Target, a CoA-binding domain-containing protein from Clostridium: MNLESIYSEEITWAVIGDILNKEKYAYKILKNFENKGYNVVGVTPYDEIDGEMKELKDIDLNIEGVNLCVSPSKGYENLFNDTNHKIKYVIAQPGARSEKIKELCKDRGIEYIEACTLVTLIKKNRI

Starting binder, a 123-residue nanobody: QVQLQESGGGLVQAGGSLRLSCAASERLFSISSIGWFRQAPGREREFLAQIRFKFDKAYYAESVKDRTTISRDNAKNTVYLEMNNLNADDTGIYFCAAGDIAVYGSGRAFEYWGQGTQVTVSS

In silico complex, binder last:
């Protein structure tokens, strides 16, 4: 399955990364999703929310797709600890990729893709 | 500077509904979204709903999505939160906030906060 067809589906995305830092790719990916009308939310392991670090498992939304923009160890733990969502896709950005994440996805029936979301979104025209 | 003012709080009967307003300054369109949060005494602040202005796209916390609606009146720079079928667990201070990005549950993504409005649900 190519990334362009995945980004044509009407699903809710989480972008996991340093999304509050405007200089980082996670922020840029989140803003591109928003600008193109996607259902998306940011999740940051780098900032406390009311005294707690929030993870994917803490998100009270119906998340079906994940963009990983964190270290492989943080990405793996976020996915491993999540028992609350029926994740269909994990898109791993450069620097977020590992064989451990790939195998976790395989074991759970999640489609694991190593691709550049920002490049794909720039090309994609969505209403 | 964006300034936010909540209104519409007060005492509500169990089983009833609330309709809160968040009025924003005329700089609202430079902000990407407005969200609603609440905080009960002794509990952490809870995300309820968020609306993104560019596409009027709403996000809801799963725990309240079946009975909650967020909407915007572009002409008045006002965002509304409606919640039905209230119970005692809905008692708390309700805050609106404005920010540059849609970040689930992250109050730090919201730069501007209202002072809050009390909602008390009686049995």
């Amino acid at each position: 399955m190519n990334l362009e067809s995945i980004y044509s589906e009407e699903i809710t995305w989480a972008v996991i990364g340093d999304i509050l830092n405007k200089e980082k790719y996670a922020y840029k990916i989140l803003k591109n999703f928003e600008n193109k009308g996607y259902n998306v939310v940011g999740v940051t392991p780098y900032d406390e929310i009311d005294g707690e670090m929030k993870e994917l498992k803490d998100i009270d939304l119906n998340i079906e797709g994940v963009n990983l923009c964190v270290s492989p160890s943080k990405g793996y733990e976020n996915l491993f600890n999540d028992t609350n969502h029926k994740i269909k896709y994990v898109i791993a950005q450069p620097g977020a990729r590992s064989e451990k994440i790939k195998e976790l996805c395989k074991d759970r029936g999640i489609e694991y893709i190593e691709a550049c979301t920002l490049v794909t979104l720039i090309k994609k025209n969505r209403i | 500077q964006v300034q936010l003012q909540e209104s519409g709080g007060g005492l509500v009967q169990a089983g009833g509904s609330l309709r809160l307003s968040c009025a924003a300054s005329e700089r609202l369109f430079s902000i990407s979204s407005i969200g609603w949060f609440r905080q009960a005494p002794g509990r952490e602040r809870e995300f309820l709903a968020q609306i993104r202005f560019k596409f009027d796209k709403a996000y809801y916390a799963e725990s309240v999505k079946d009975r909650t609606t967020i909407s915007r009146d572009n002409a008045k720079n006002t965002v509304y939160l409606e919640m039905n079928n209230l119970n005692a667990d809905d008692t708390g201070i309700y805050f609106c906030a404005a920010g540059d990005i849609a970040v689930y549950g992250s109050g730090r993504a919201f730069e501007y906060w209202g002072q809050g409005t009390q909602v008390t649900v009686s049995s």

The target surface to keep in view includes a helical face (Y27, L30, K31, E34, N35), strand residues (T12, V40, V41, G42) and loop residues such as I19, L20, K22, N39, I49, D60 and L61. Both chains are numbered sequentially, without an antibody numbering scheme, and all mutations are in the binder. Every structure and binding effect here is a model prediction, and experiments might disagree.

## Mutant 1

Problem: What do S32T in CDR1, F55Y in CDR2 and I101Q in CDR3 do to the starting design?

Solution: They are predicted to be deleterious. Neither the start nor the mutant has a reliable placement on the target, so contacts cannot explain the difference. The start remains the current lead.

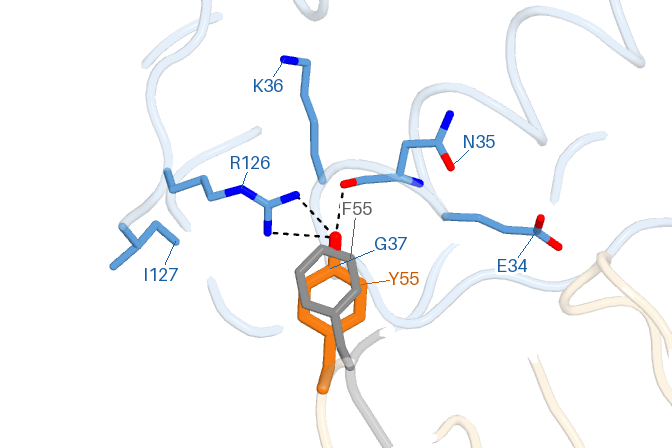
F55Y near target E34, N35, K36 and G37, with the old side chain gray, the new one orange and target residues blue. These views use one predicted model apiece and draw its polar contacts as dashes; the text counts only contacts that most of the models share.

## Mutant 2

Problem: How does the start respond to R52L and F55M in CDR2, with G105I in CDR3?

Solution: The trio is predicted to strengthen binding greatly, and becomes the current lead. A defined binding arrangement now emerges. Binder M55 rests against target N39, V40, V41 and L61, binder L52 grazes target V41, and binder I105 meets target I49. Aliphatic side chains plausibly suit these largely nonpolar patches, though no single mutation can take the credit.

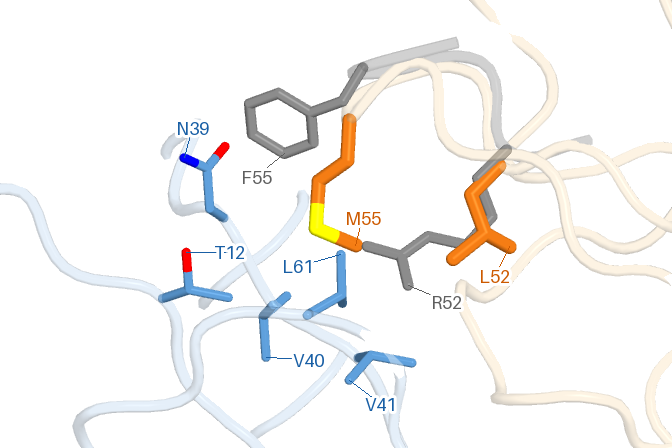
F55M and R52L near target N39, V40, V41 and L61, with the old binder overlaid on the new pose.

## Mutant 3

Problem: What follows from A102V and A109P, both in CDR3?

Solution: Binding is predicted to weaken sharply. In the current lead, binder A102 makes backbone hydrogen bonds with target E34 and G42, while binder A109 only brushes target L20. The mutant has no dependable placement. Valine may crowd the bonded backbone, or proline may distort the loop. Neither is kept.

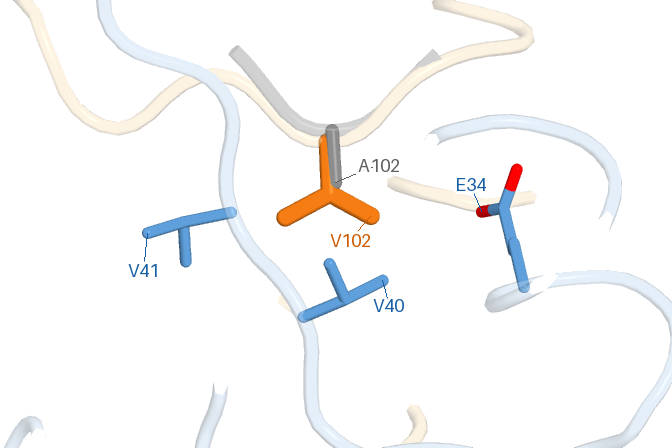
A102V beside target E34, V40 and V41.

## Mutant 4

Problem: What happens with A102G alone?

Solution: This is expected to hurt badly, and A102 stays. Glycine could in principle make the same backbone bonds to target E34 and G42, yet the model can no longer place the binder with confidence. Alanine's methyl group may fill a small space while restraining the loop.

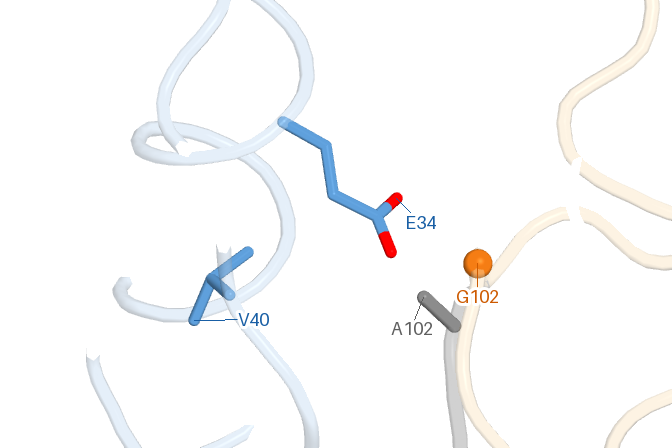
A102G beside target E34 and V40.

## Mutant 5

Problem: How does CDR3 take I101Q together with Y104I?

Solution: The pair is predicted to diminish binding and is set aside. Binder I101 lies against target Y27, L30 and K31, whereas glutamine retains only Y27, suggesting that this helical face prefers a nonpolar partner. Binder Y104 contacts target K54, D58 and I59 and hydrogen-bonds to the backbones of target G42 and D58, but isoleucine finds no lasting partner. Binder F47 and I105 also leave target I49, and binder M55 leaves target V40.

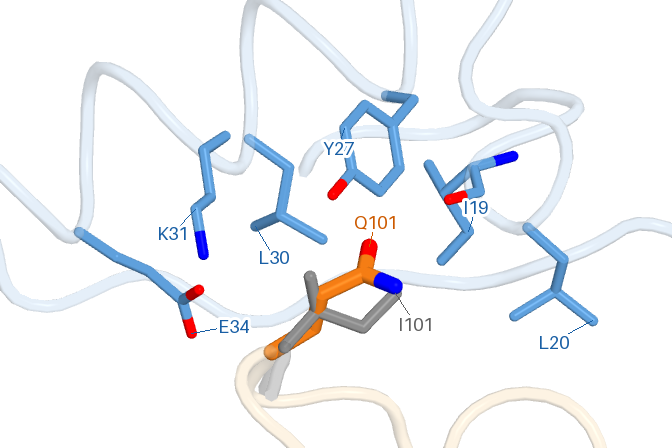
I101Q among target Y27, L30, K31 and E34.

## Mutant 6

Problem: What comes of S32N in CDR1 with M55F, which restores the original CDR2 residue?

Solution: The combination is expected to hurt, so the current lead stands. Binder position 32 skims target K31 and E34 either way. Binder F55, however, sits by target N35, K36 and G37, away from methionine's patch at target N39, V40, V41 and L61. Binder K57 loses its hydrogen bond to target D60, and contacts with target K54 and L20 disappear. The rigid ring may fit methionine's site poorly.

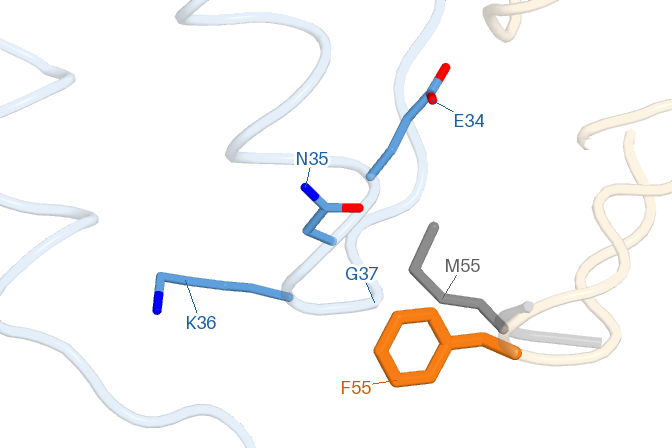
M55F near target N35, K36 and G37, with the old binder overlaid on the new pose.

## Mutant 7

Problem: What is the effect of Y59K in CDR2 and D100G in CDR3?

Solution: The predicted effect is deleterious, and both are dropped. Binder Y59 lightly touches target I59, D60 and L61, while lysine holds no stable contact. Binder K57 also loses target D60, and binder F47 loses target I49. Glycine at 100 preserves the backbone hydrogen bond to target K31, so the visible losses point toward position 59, although added CDR3 flexibility could contribute.

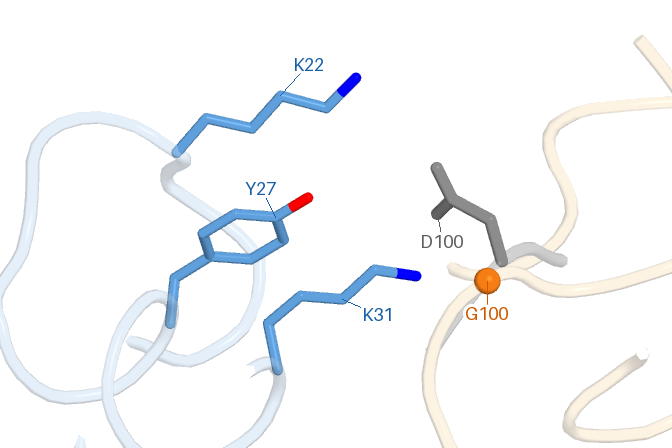
D100G near target K22, Y27 and K31.

## Mutant 8

Problem: What does Y104P do by itself in CDR3?

Solution: It is predicted to boost binding, giving a new current lead. Tyrosine's hydrogen bonds to target G42 and D58 give way to proline nestling against target V41, which binder A102 now also contacts. Meanwhile, binder M55 leaves target V41, and binder F47 and I105 leave target I49. With so much lost, contacts alone do not explain the gain. Proline may hold the loop in a favorable shape.

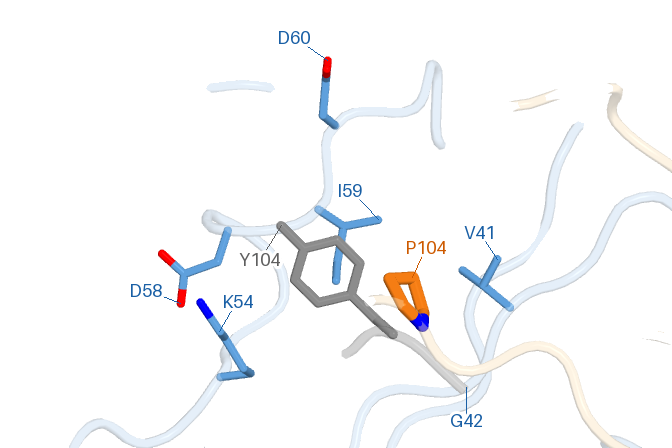
Y104P near target V41, G42, K54, D58 and I59.

## Mutant 9

Problem: How do the CDR3 mutations D100T and S106N fare?

Solution: They are expected to help, and both join the current lead. Binder D100 has by now a salt bridge with target K22 and a hydrogen bond to target Y27. Threonine gives these up but keeps the backbone bond to target K31. Binder N106 hydrogen-bonds to target D47, where serine only grazed target L20 and I49. Either mutation could be responsible, but the salt bridge from position 100 appears dispensable.

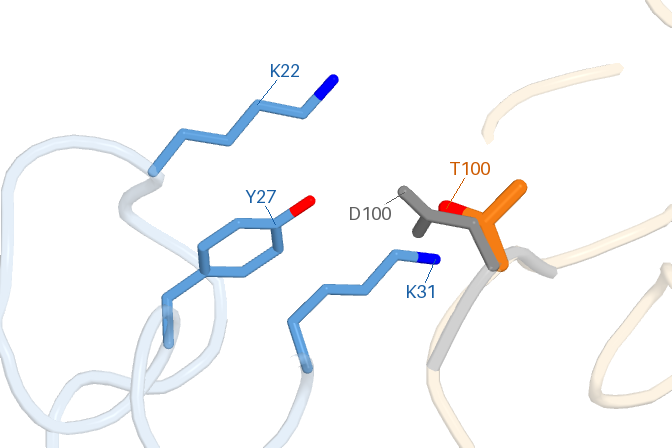
D100T near target K22, Y27 and K31.

## Mutant 10

Problem: What happens when CDR3 receives A102L and P104R?

Solution: They are predicted to be strongly deleterious and are discarded. Binder A102 bonds with target E34 and G42 and touches target V41, while binder P104 lies against target V41 and I59. With both enlarged, no trustworthy arrangement remains. Crowding is plausible, and would also fit the earlier valine mutant at 102.

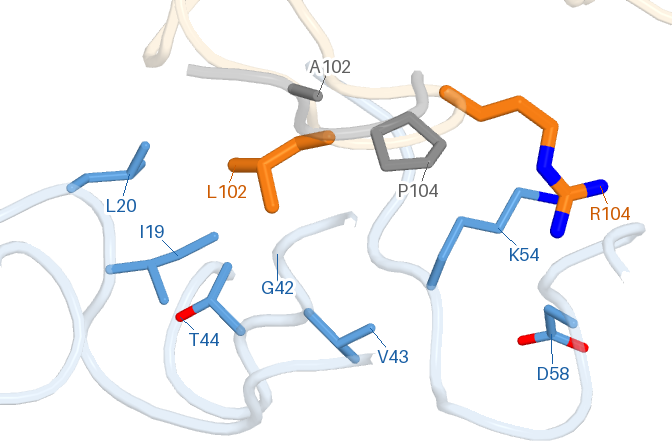
A102L and P104R near target I19, L20, G42, K54 and D58, with the mutant overlaid on the earlier design's pose.

## Mutant 11

Problem: What about S32R in CDR1 with I105L in CDR3?

Solution: This pair is predicted to be beneficial and forms the current lead. Binder S32 hydrogen-bonds to target E34. Arginine lies along E34, forms a salt bridge with it and hydrogen-bonds to target N35, perhaps outweighing the like charge of nearby target K31. Binder L105 settles against target K54, whereas isoleucine only brushed target E52. Binder Y59 gains a hydrogen bond to the backbone of target D60, although binder N106 loses target D47 and binder R108 loses target L20. The two mutations' shares cannot be separated.

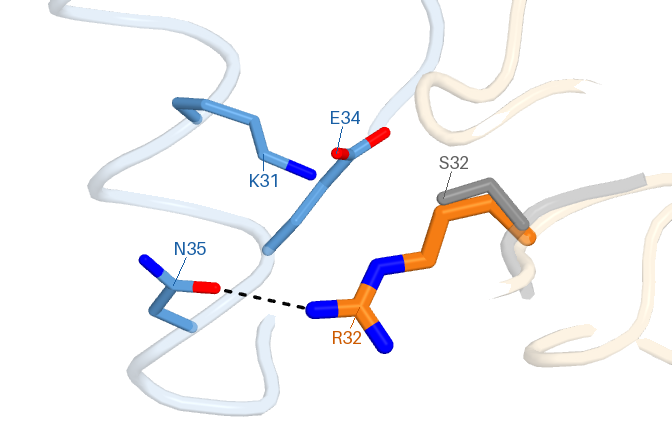
S32R beside target K31, E34 and N35.

## Mutant 12

Problem: Does M55L in CDR2 change anything?

Solution: It is predicted to be neutral. Leucine contacts target N39 and L61 just as methionine does, as might be expected from nonpolar side chains of similar size. The current lead keeps M55.

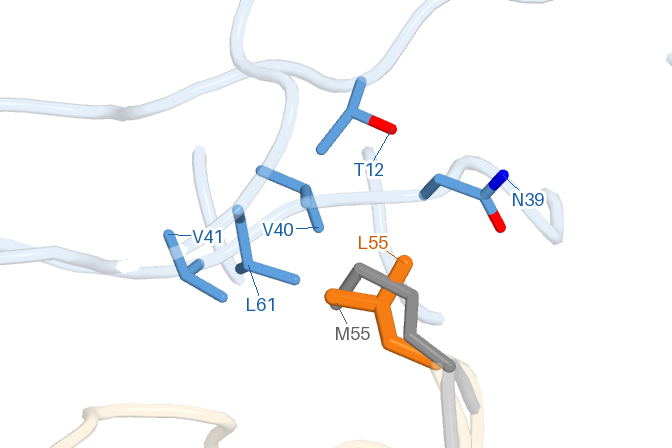
M55L near target N39, V40, V41 and L61.

## Mutant 13

Problem: How does M55I in CDR2 fare alongside R108Y in CDR3?

Solution: Together they are predicted to diminish binding greatly, and neither is retained. Binder I55 still contacts target N39 and L61, and binder Y108 adds target L20 and D50 to arginine's contact with target I49. The clear loss is binder Y59's hydrogen bond to target D60, which hardly accounts for so large a drop. Isoleucine's branching near the backbone or the loss of arginine's charge might matter.

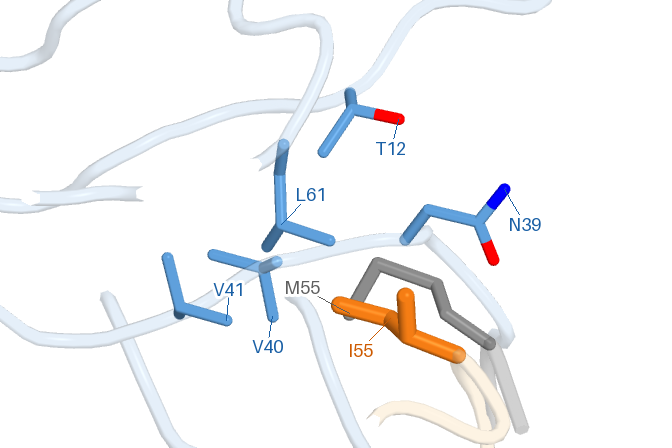
M55I near target N39, V40, V41 and L61.

## Mutant 14

Problem: What does P104K do alone in CDR3?

Solution: It is expected to hurt severely, so proline stays. Binder K104 keeps target I59 and hydrogen-bonds to the backbone of target D58, but gives up target V41. Binder I101 and R108 gain target L20, while binder Y59 loses its bond to target D60 and binder L105 leaves target K54. These scattered changes support the idea that proline sets the loop's shape.

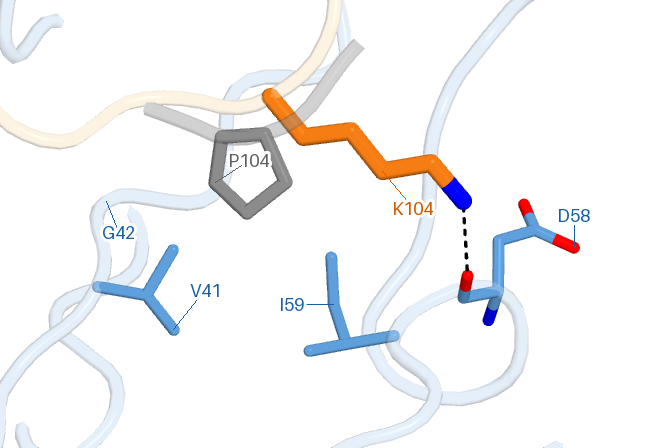
P104K near target V41, G42, D58 and I59.

## Mutant 15

Problem: What results from Y59T in CDR2 with I101G and P104T in CDR3?

Solution: A large weakening of binding is predicted, and the current lead is unchanged. The mutations replace binder Y59 at target D60, binder I101 at target Y27, L30 and K31, and binder P104 at target V41 and I59. The binder's placement becomes uncertain, and any of the three could be to blame.

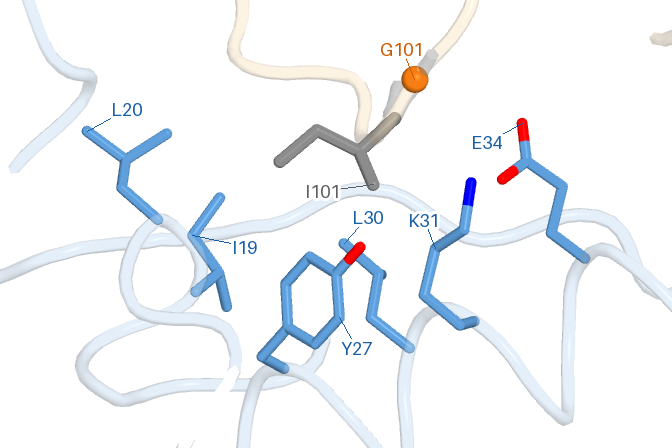
I101G among target Y27, L30, K31 and E34.

## Mutant 16

Problem: How do Y59D in CDR2 and L105F in CDR3 affect the design?

Solution: They are predicted to be highly deleterious and are not adopted. Binder Y59 leans on target D60 and bonds to its backbone, and binder L105 contacts target K54, but the mutant has no reliable placement. Aspartate may be repelled by target D60, or phenylalanine may be too bulky.

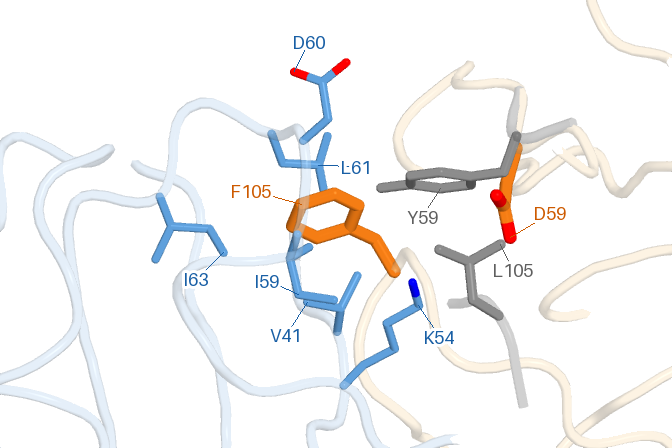
Y59D and L105F near target K54, I59, D60 and L61, with the mutant overlaid on the earlier design's pose.

## What the target asks of a binder

The best design overall is mutant 11, which carries S32R, R52L, F55M, D100T, Y104P, G105L and S106N relative to the start. It is predicted to bind far more strongly, with a confidently modelled interface.

Final sequence: QVQLQESGGGLVQAGGSLRLSCAASERLFSIRSIGWFRQAPGREREFLAQILFKMDKAYYAESVKDRTTISRDNAKNTVYLEMNNLNADDTGIYFCAAGTIAVPLNGRAFEYWGQGTQVTVSS

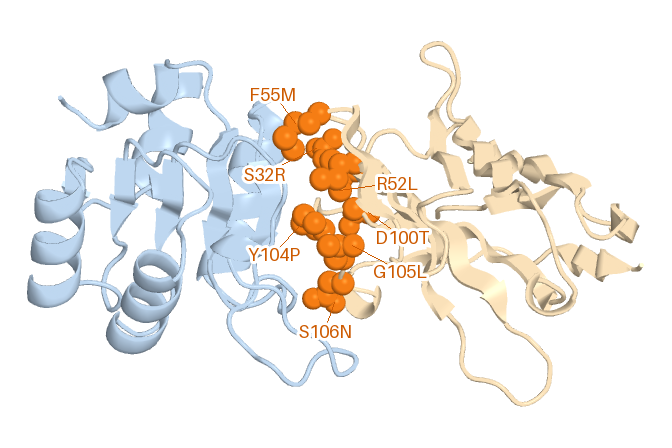
The whole final complex, with the target pale blue, the binder pale orange and side chains that differ from the start as orange spheres.

The predictions favor a compact, largely nonpolar CDR3 core. Binder I101 covers target Y27, L30 and K31, binder A102 makes backbone bonds with target E34 and G42, and binder V103 meets target I19 and G42. Binder P104 lies against target V41 and I59, with binder L105 at target K54. The clearest preferences, from single mutations, are alanine over glycine at 102 and proline over tyrosine or lysine at 104.

In CDR2, the predictions favor methionine or leucine at 55 against target N39 and L61, and tyrosine at 59 beside target D60. Polar contacts surround the core: binder R32, K57 and E111 form salt bridges with target E34, D60 and K22 respectively, and binder K54 bonds to the backbone of target G37. Binder T100 holds target K31 through its backbone, and binder R108 touches target I49. Of these surrounding residues, K54, K57 and E111 are never varied, so their importance is untested.

With less certainty, because the mutations come in groups, the predictions disfavor larger residues at 102, glutamine or glycine at 101, aromatic rings at 55, and lysine, threonine or aspartate at 59. Added contacts are no guarantee of better predicted binding, and the fit of the CDR3 loop appears to matter more.